The starting design is a minibinder of 85 residues that lays two helices and their connecting loop against a DUF1987 domain-containing protein from a Bacteroidota bacterium. All structures and binding effects here are computed estimates, untested by experiment.

Target: MAFHLSPTLHTPEMRLSTADNRLVLRGVCFPENSLELFRPLRTYLEENLSALLLKPLEVYVELSYINSSSQRELYRLLYDFLQKGGQVKLIIYEGEEDDELEDLRHVVHGLEHLSGITVEYRPGHYGEPASSPSA

Starting design: NNREEKKRKFSLIATRLIKRILKKYFKDNINEEYDKVFSRVYDRAMKYFDEKYDENPDIEVDDIVDDEFEKFLEESAKEVIKELQ

Folding the sequences together gives this model.
Amino acid sequence: MAFHLSPTLHTPEMRLSTADNRLVLRGVCFPENSLELFRPLRTYLEENLSALLLKPLEVYVELSYINSSSQRELYRLLYDFLQKGGQVKLIIYEGEEDDELEDLRHVVHGLEHLSGITVEYRPGHYGEPASSPSA
Amino acid sequence: NNREEKKRKFSLIATRLIKRILKKYFKDNINEEYDKVFSRVYDRAMKYFDEKYDENPDIEVDDIVDDEFEKFLEESAKEVIKELQ
Repeated sequence: MAFHLSPTLHTPEMRLSTADNRLVLRGVCFPENSLELFRPLRTYLEENLSALLLKPLEVYVELSYINSSSQRELYRLLYDFLQKGGQVKLIIYEGEEDDELEDLRHVVHGLEHLSGITVEYRPGHYGEPASSPSA
Repeated sequence: NNREEKKRKFSLIATRLIKRILKKYFKDNINEEYDKVFSRVYDRAMKYFDEKYDENPDIEVDDIVDDEFEKFLEESAKEVIKELQ
């Protein structure tokens, strides 16, 4: 079971896999209405909460820009998930330049002290994960 | 699609340049005004890309991102900031 929203000029690709416990956000994020952009993702996460609580949710973020209202929506999405007993492994891709993460740091600073979340910064780009290994 | 692939690469570079330019005006204050200015300058940059690509679909992103483009972004930022005052 998976959620997928295709990217636009102003909005990111959003992909949430219940099977992999993985959320991926890639591109840019400055919609005219951040609440409406995030609403389908929030609804899907809420509808699948029991499954997503079984192990840490891996959240991969590769955004070159995220506006203020979307920062608040991403924060709220992750904060609410943590408050419901979720665990998050937040992986942020730094891009090629040192200052590309300034806007995402506002989200991280609000979350990093909460129980249940770890934050990792990675160089490079998000690659598609390999199929889950079989035993 | 060649346009979409090049536009994604261009978007990353343009975003970085716009942020650097806007830091001169907003410093570390990423607020609602910053967001409005960014969005409008970004749209102008994407239109700039589409025009260059329409003229030459084989153009490389590094050839679009030159001193002329940076000057275009600087002028666009100034115009947008003035319009929003």

On the binder's first helix, Lys19 hydrogen-bonds to the backbone of target Ser64 and Glu100 and pairs with target Asp103. On the second, Asp35 hydrogen-bonds to target Tyr65 and Ser68, while Phe38 and Tyr42 meet target Phe30. Every mutation is in the binder, and each design is compared with its parent, the best so far.

Problem: Good or bad for binding: arginine 16 and lysine 19 both to asparagine?

Solution: Very bad, by prediction. The binder cannot be placed reliably. Short, neutral asparagines probably cannot replace the long, positive side chains that reached target Glu97 and Asp103.

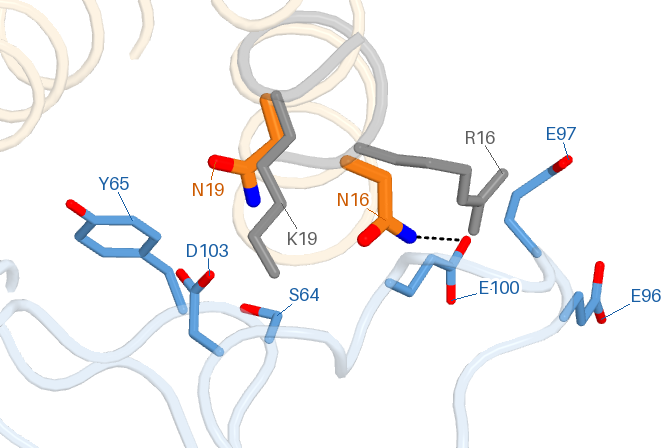
Arginine 16 and lysine 19 to asparagine near target Glu97 and Asp103, with old side chains gray, new ones orange and target residues blue. Here and below, any dashes link polar atoms that lie close in one sampled model; the description keeps to bonds found in a majority of the models.

Problem: Are isoleucine 30 to tyrosine and tyrosine 42 to isoleucine likely to hurt the interaction?

Solution: Yes, probably severely. In the loop, Tyr30 keeps target Glu102 but loses Asp103. Ile42 retains target Phe30 but gives up Leu9 and His10, so both sites lose coverage.

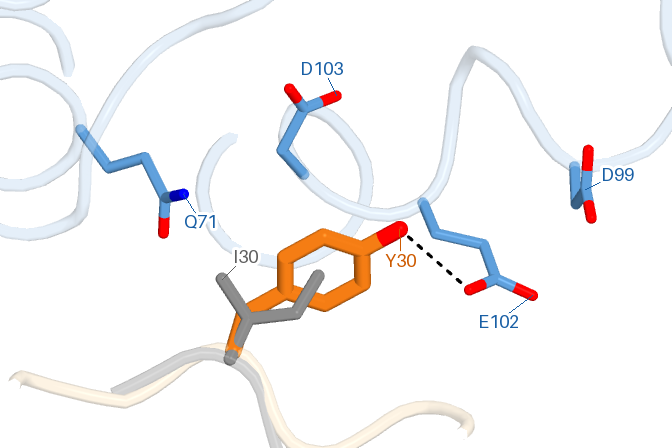
Isoleucine 30 to tyrosine, with target Glu102 and Asp103.

Problem: Is binding impaired by aspartate 28 to asparagine and aspartate 35 to valine?

Solution: Yes, greatly, in the model. No dependable pose emerges. Asn28 removes a negative charge near target Glu102, but valine cannot make Asp35's side-chain hydrogen bonds, a plausible cause.

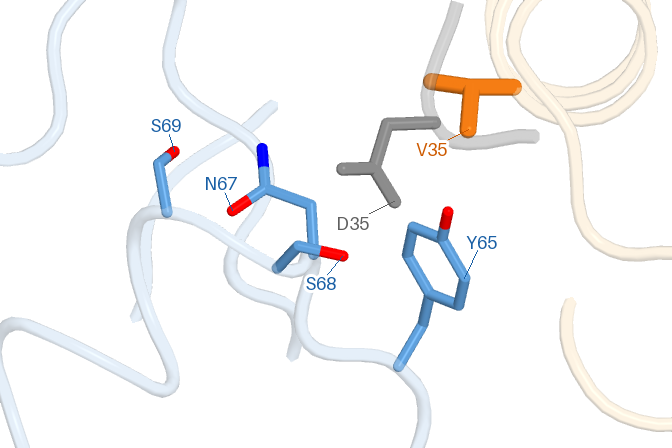
Aspartate 35 to valine, with target Tyr65, Asn67 and Ser68.

Problem: Good or bad for binding: lysine 19 to asparagine and methionine 46 to isoleucine?

Solution: Predicted to be very bad. Ile46, on the second helix, sits closer against target Leu9, but Asn19 only grazes target Ser64 and Tyr65. Lysine's lost hydrogen bonds and salt bridge probably outweigh that gain.

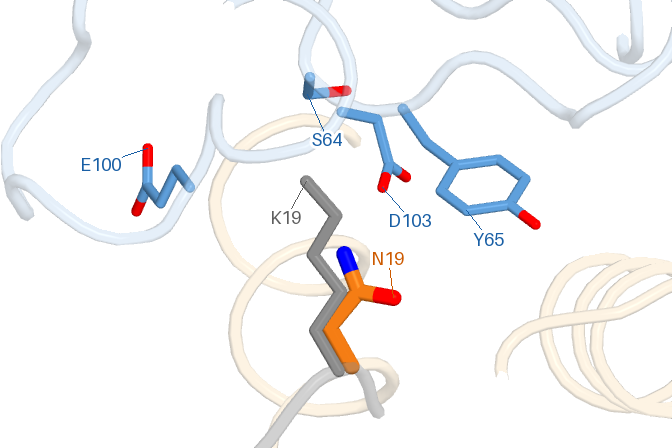
Lysine 19 to asparagine, with target Ser64, Glu100 and Asp103.

Problem: Are phenylalanine 38 to methionine and tyrosine 42 to histidine likely to hurt the interaction?

Solution: No, they should help greatly, and this design becomes the parent. Met38 keeps only target Tyr65 and His42 only target Phe30, while binder Ser11 gains a hydrogen bond to target Leu9's backbone. Slimmer side chains may let the helices settle better.

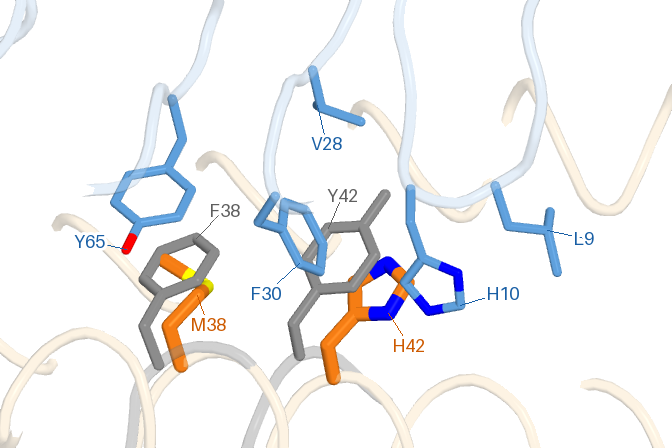
Phenylalanine 38 to methionine and tyrosine 42 to histidine, with target Leu9, Phe30 and Tyr65.

Problem: Is binding impaired by lysine 7 to arginine and methionine 38 to phenylalanine?

Solution: Yes, the predicted loss is large. Phe38 regains target Phe30, but Arg7, on the first helix, only brushes target Leu9, and binder Ser11 and Lys19 each lose a hydrogen bond. Either mutation could be responsible.

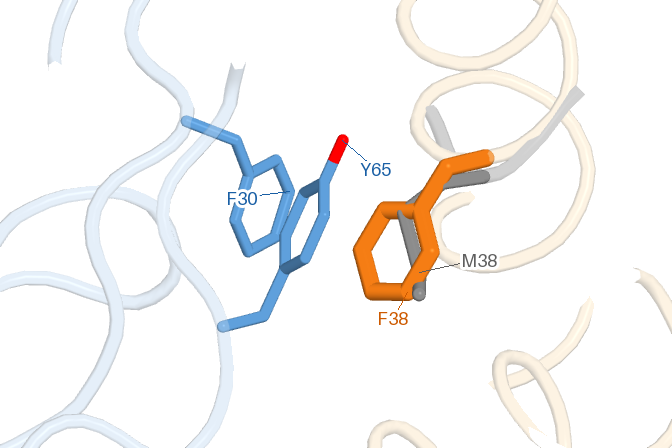
Methionine 38 to phenylalanine, with target Phe30 and Tyr65.

Problem: Good or bad for binding: glutamate 5 to aspartate and lysine 27 to methionine?

Solution: Bad, by prediction. Position 5 stays clear of the target, and Met27 in the loop merely skims target Glu102. The contacts offer little explanation, though losing positive charge near an acidic surface may matter.

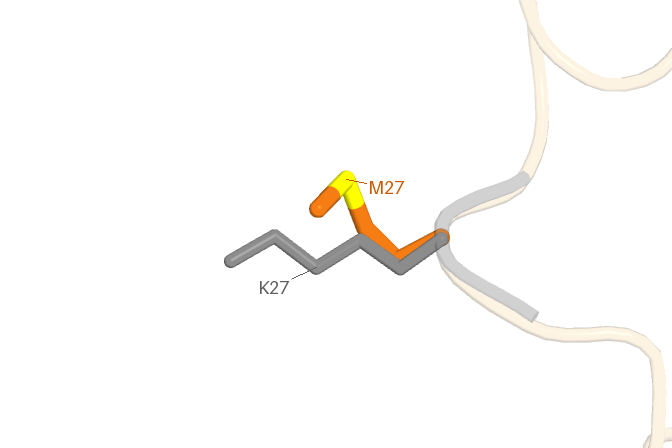
Lysine 27 to methionine, with no target residue close enough to draw.

Problem: Are threonine 15 to valine and asparagine 31 to glycine likely to hurt the interaction?

Solution: No, they should help considerably, and both are carried forward. On the first helix, position 15 keeps target Val28 and trades Tyr65 for Phe30 and Ser64. Replacing a hydroxyl with a methyl plausibly suits this hydrophobic patch. Gly31 remains marginal to target Ser68 but may ease the loop's turn. Binder Lys19 switches from target Asp103 to Asp99, and binder Lys23 gains a hydrogen bond to target Asp98's backbone.

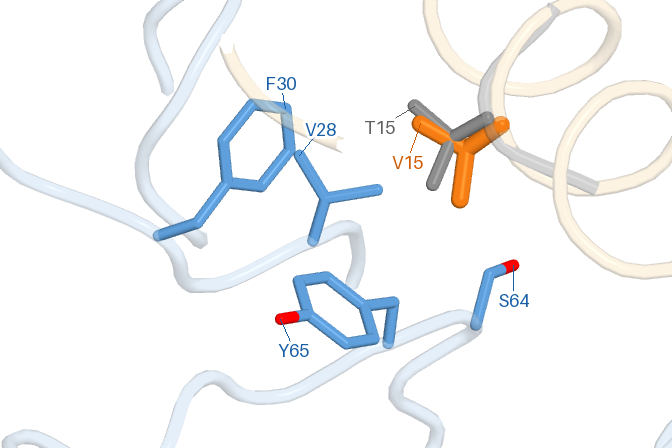
Threonine 15 to valine, with target Val28, Phe30, Ser64 and Tyr65.

Problem: Is binding impaired by valine 15 to isoleucine and aspartate 35 to alanine?

Solution: Yes, severely, in the model. The binder shifts, Ile15 leaves target Val28 and Ser64, and Ala35 makes none of aspartate's hydrogen bonds. Added bulk, a lost polar anchor or both may displace it.

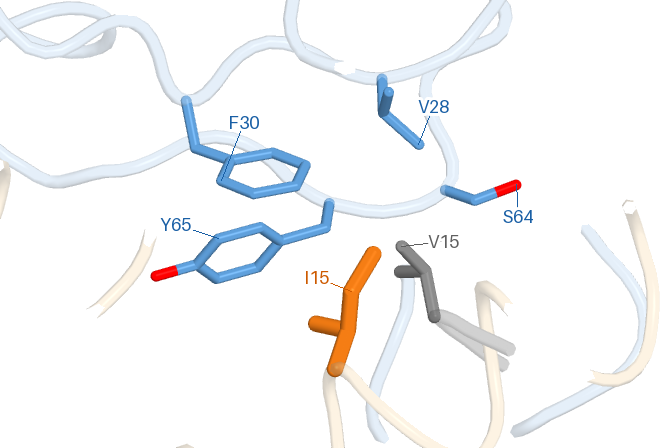
Valine 15 to isoleucine, with target Val28, Phe30, Ser64 and Tyr65.

Problem: Good or bad for binding: tyrosine 34 to phenylalanine and histidine 42 to lysine?

Solution: Predicted to be very bad. Phe34, on the second helix, still meets target Tyr65. Lys42 keeps target Phe30 and swaps packing against target Leu9 for a backbone hydrogen bond. A flexible, charged chain may suit this nonpolar spot less than a ring.

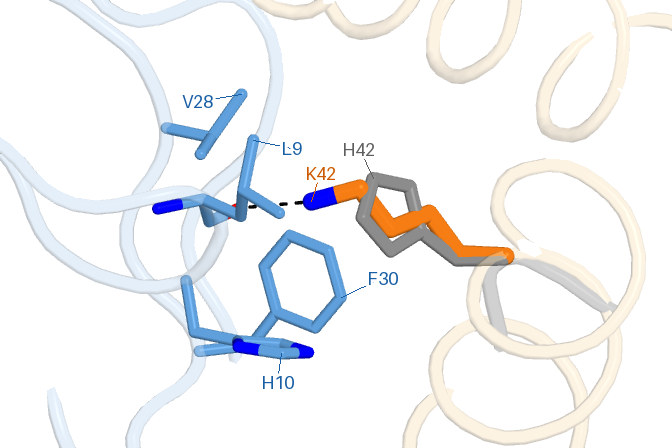
Histidine 42 to lysine, with target Leu9 and Phe30.

Problem: Are tyrosine 53 to methionine and aspartate 63 to glutamate likely to hurt the interaction?

Solution: No, it probably stays about the same. Neither position has lasting target contact before or after, and the parent stands.

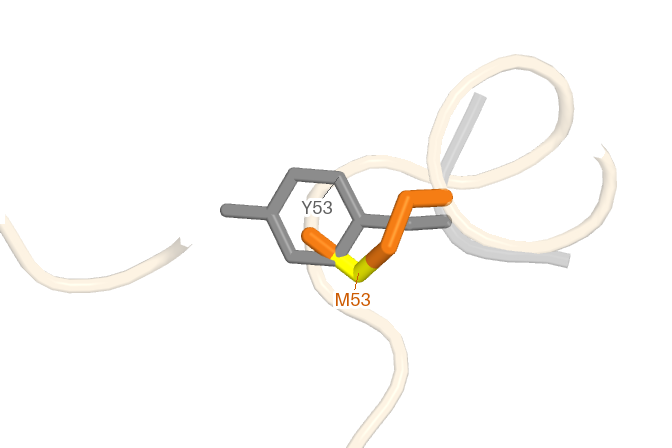
Tyrosine 53 to methionine, with no target residue close enough to draw.

Problem: Is binding impaired by arginine 8 to methionine and histidine 42 to phenylalanine?

Solution: No, predicted binding is preserved, and the parent is kept. Met8, on the first helix, rests against target Pro7 and Thr8 as arginine did. Phe42 adds target His10 to Leu9 and Phe30, perhaps offsetting binder Ser11's lost contacts.

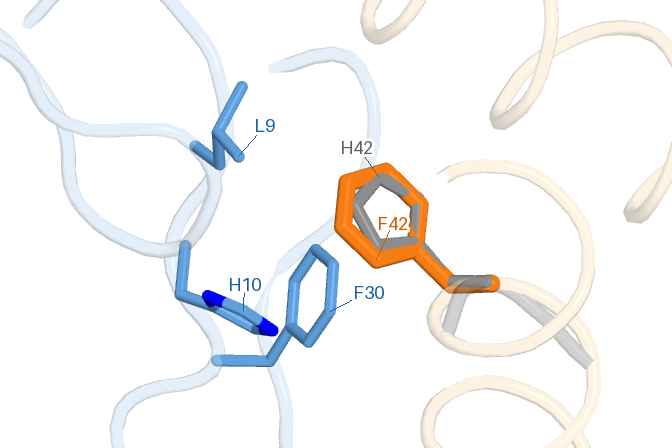
Histidine 42 to phenylalanine, with target Leu9, His10 and Phe30.

Problem: Good or bad for binding: lysine 7 to leucine and glutamate 32 to glutamine?

Solution: Very bad, by prediction. Leu7 still meets target Leu9, and Gln32, like glutamate, only grazes target Ser68. However, binder Arg8 and Ser11 lose their hold on target Pro7 and Leu9, suggesting that the first helix loosens.

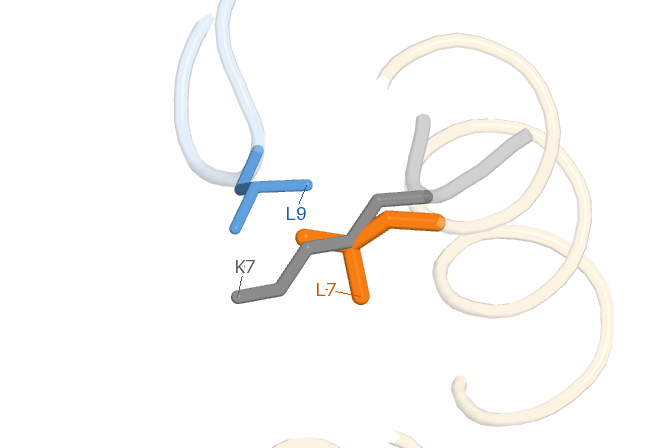
Lysine 7 to leucine, with target Leu9.

Problem: Are aspartate 28 to asparagine and isoleucine 30 to arginine likely to hurt the interaction?

Solution: Yes, they likely do. Arg30 forms a salt bridge with target Asp103, but both mutated residues largely release target Glu102. Binder Lys19 loses its bridge to target Asp99, so one charge pair apparently comes at another's expense.

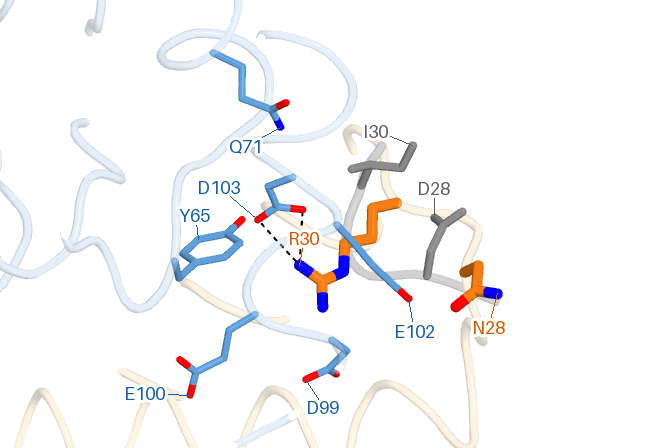
Aspartate 28 to asparagine and isoleucine 30 to arginine, with target Glu102 and Asp103.

Problem: Is binding impaired by serine 11 to glycine and isoleucine 30 to phenylalanine?

Solution: Yes, in the model. Gly11 loses serine's hold on target Leu9, and glycine generally destabilizes helices. Phe30 of the binder leaves target Glu102 and Asp103 for His106, perhaps too bulky for isoleucine's place.

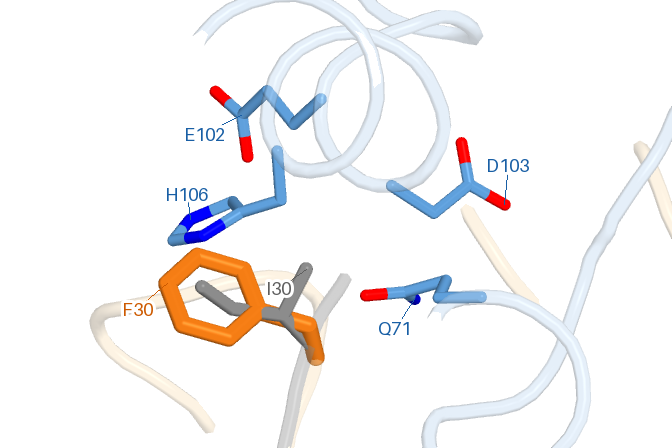
Isoleucine 30 to phenylalanine, with target Glu102, Asp103 and His106.

Problem: Good or bad for binding: lysine 23 to arginine and tyrosine 34 to phenylalanine?

Solution: Predicted to be bad. Arg23 abandons target Asp98 and Glu100 to pair with Glu102, suggesting that charge alone is insufficient. Phe34 keeps target Tyr65, though its missing hydroxyl could also matter.

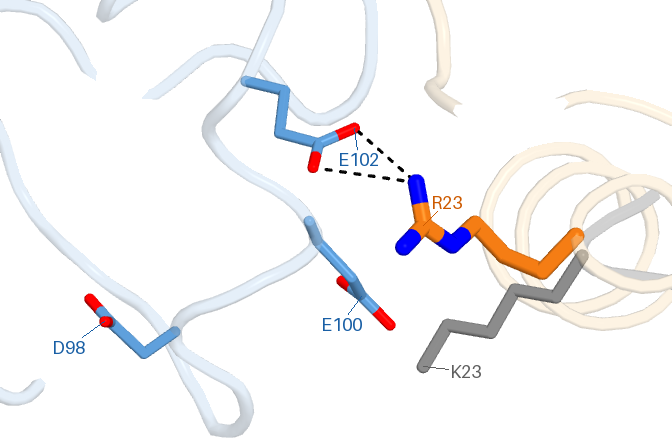
Lysine 23 to arginine, with target Asp98, Glu100 and Glu102.

Problem: Are lysine 7 to glutamate and aspartate 35 to glutamate likely to hurt the interaction?

Solution: Yes, probably badly. Glu7 still touches target Leu9 but reverses the charge. Glu35 keeps its hydrogen bonds to target Ser68 yet loses the one to Tyr65, perhaps because it is too long.

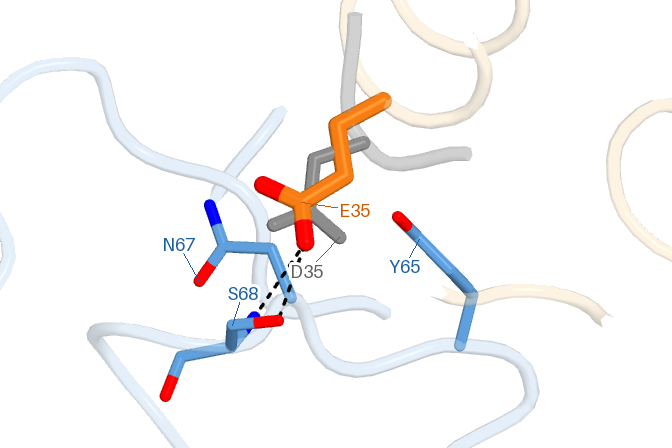
Aspartate 35 to glutamate, with target Tyr65, Asn67 and Ser68.

The best design carries threonine 15 to valine, asparagine 31 to glycine, phenylalanine 38 to methionine and tyrosine 42 to histidine. Its interface is modeled confidently, and its predicted binding far exceeds the start's.

Final design: NNREEKKRKFSLIAVRLIKRILKKYFKDNIGEEYDKVMSRVHDRAMKYFDEKYDENPDIEVDDIVDDEFEKFLEESAKEVIKELQ

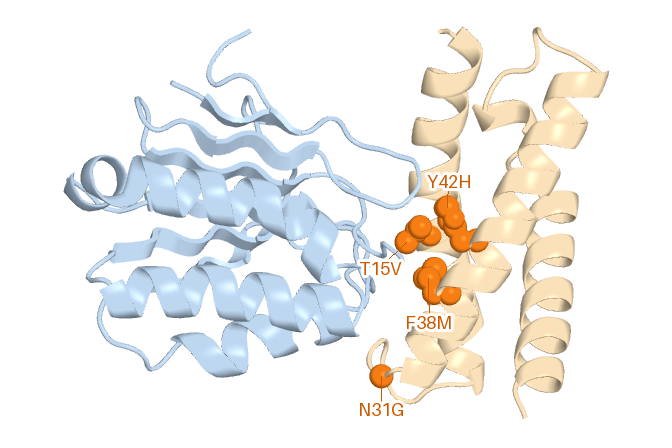
The final complex, with the target pale blue, the binder pale orange and mutated side chains as orange spheres.

Because mutations came in pairs, individual preferences are inferences. Against the target's hydrophobic Leu9, Val28, Phe30 and Tyr65, the predictions favor binder Val15, Met38 and a ring at 42, either histidine or phenylalanine, with Lys7 and Tyr34 retained. At target Tyr65 and Ser68, they favor the short hydrogen-bond acceptor Asp35. Along the acidic stretch from target Asp98 to Asp103, they favor long, positive Lys19 and Lys23, with compact Ile30 beside Gly31. They argue against shortening Lys19, replacing Lys7 or Asp35, enlarging Ile30, or pursuing new salt bridges at the cost of existing contacts.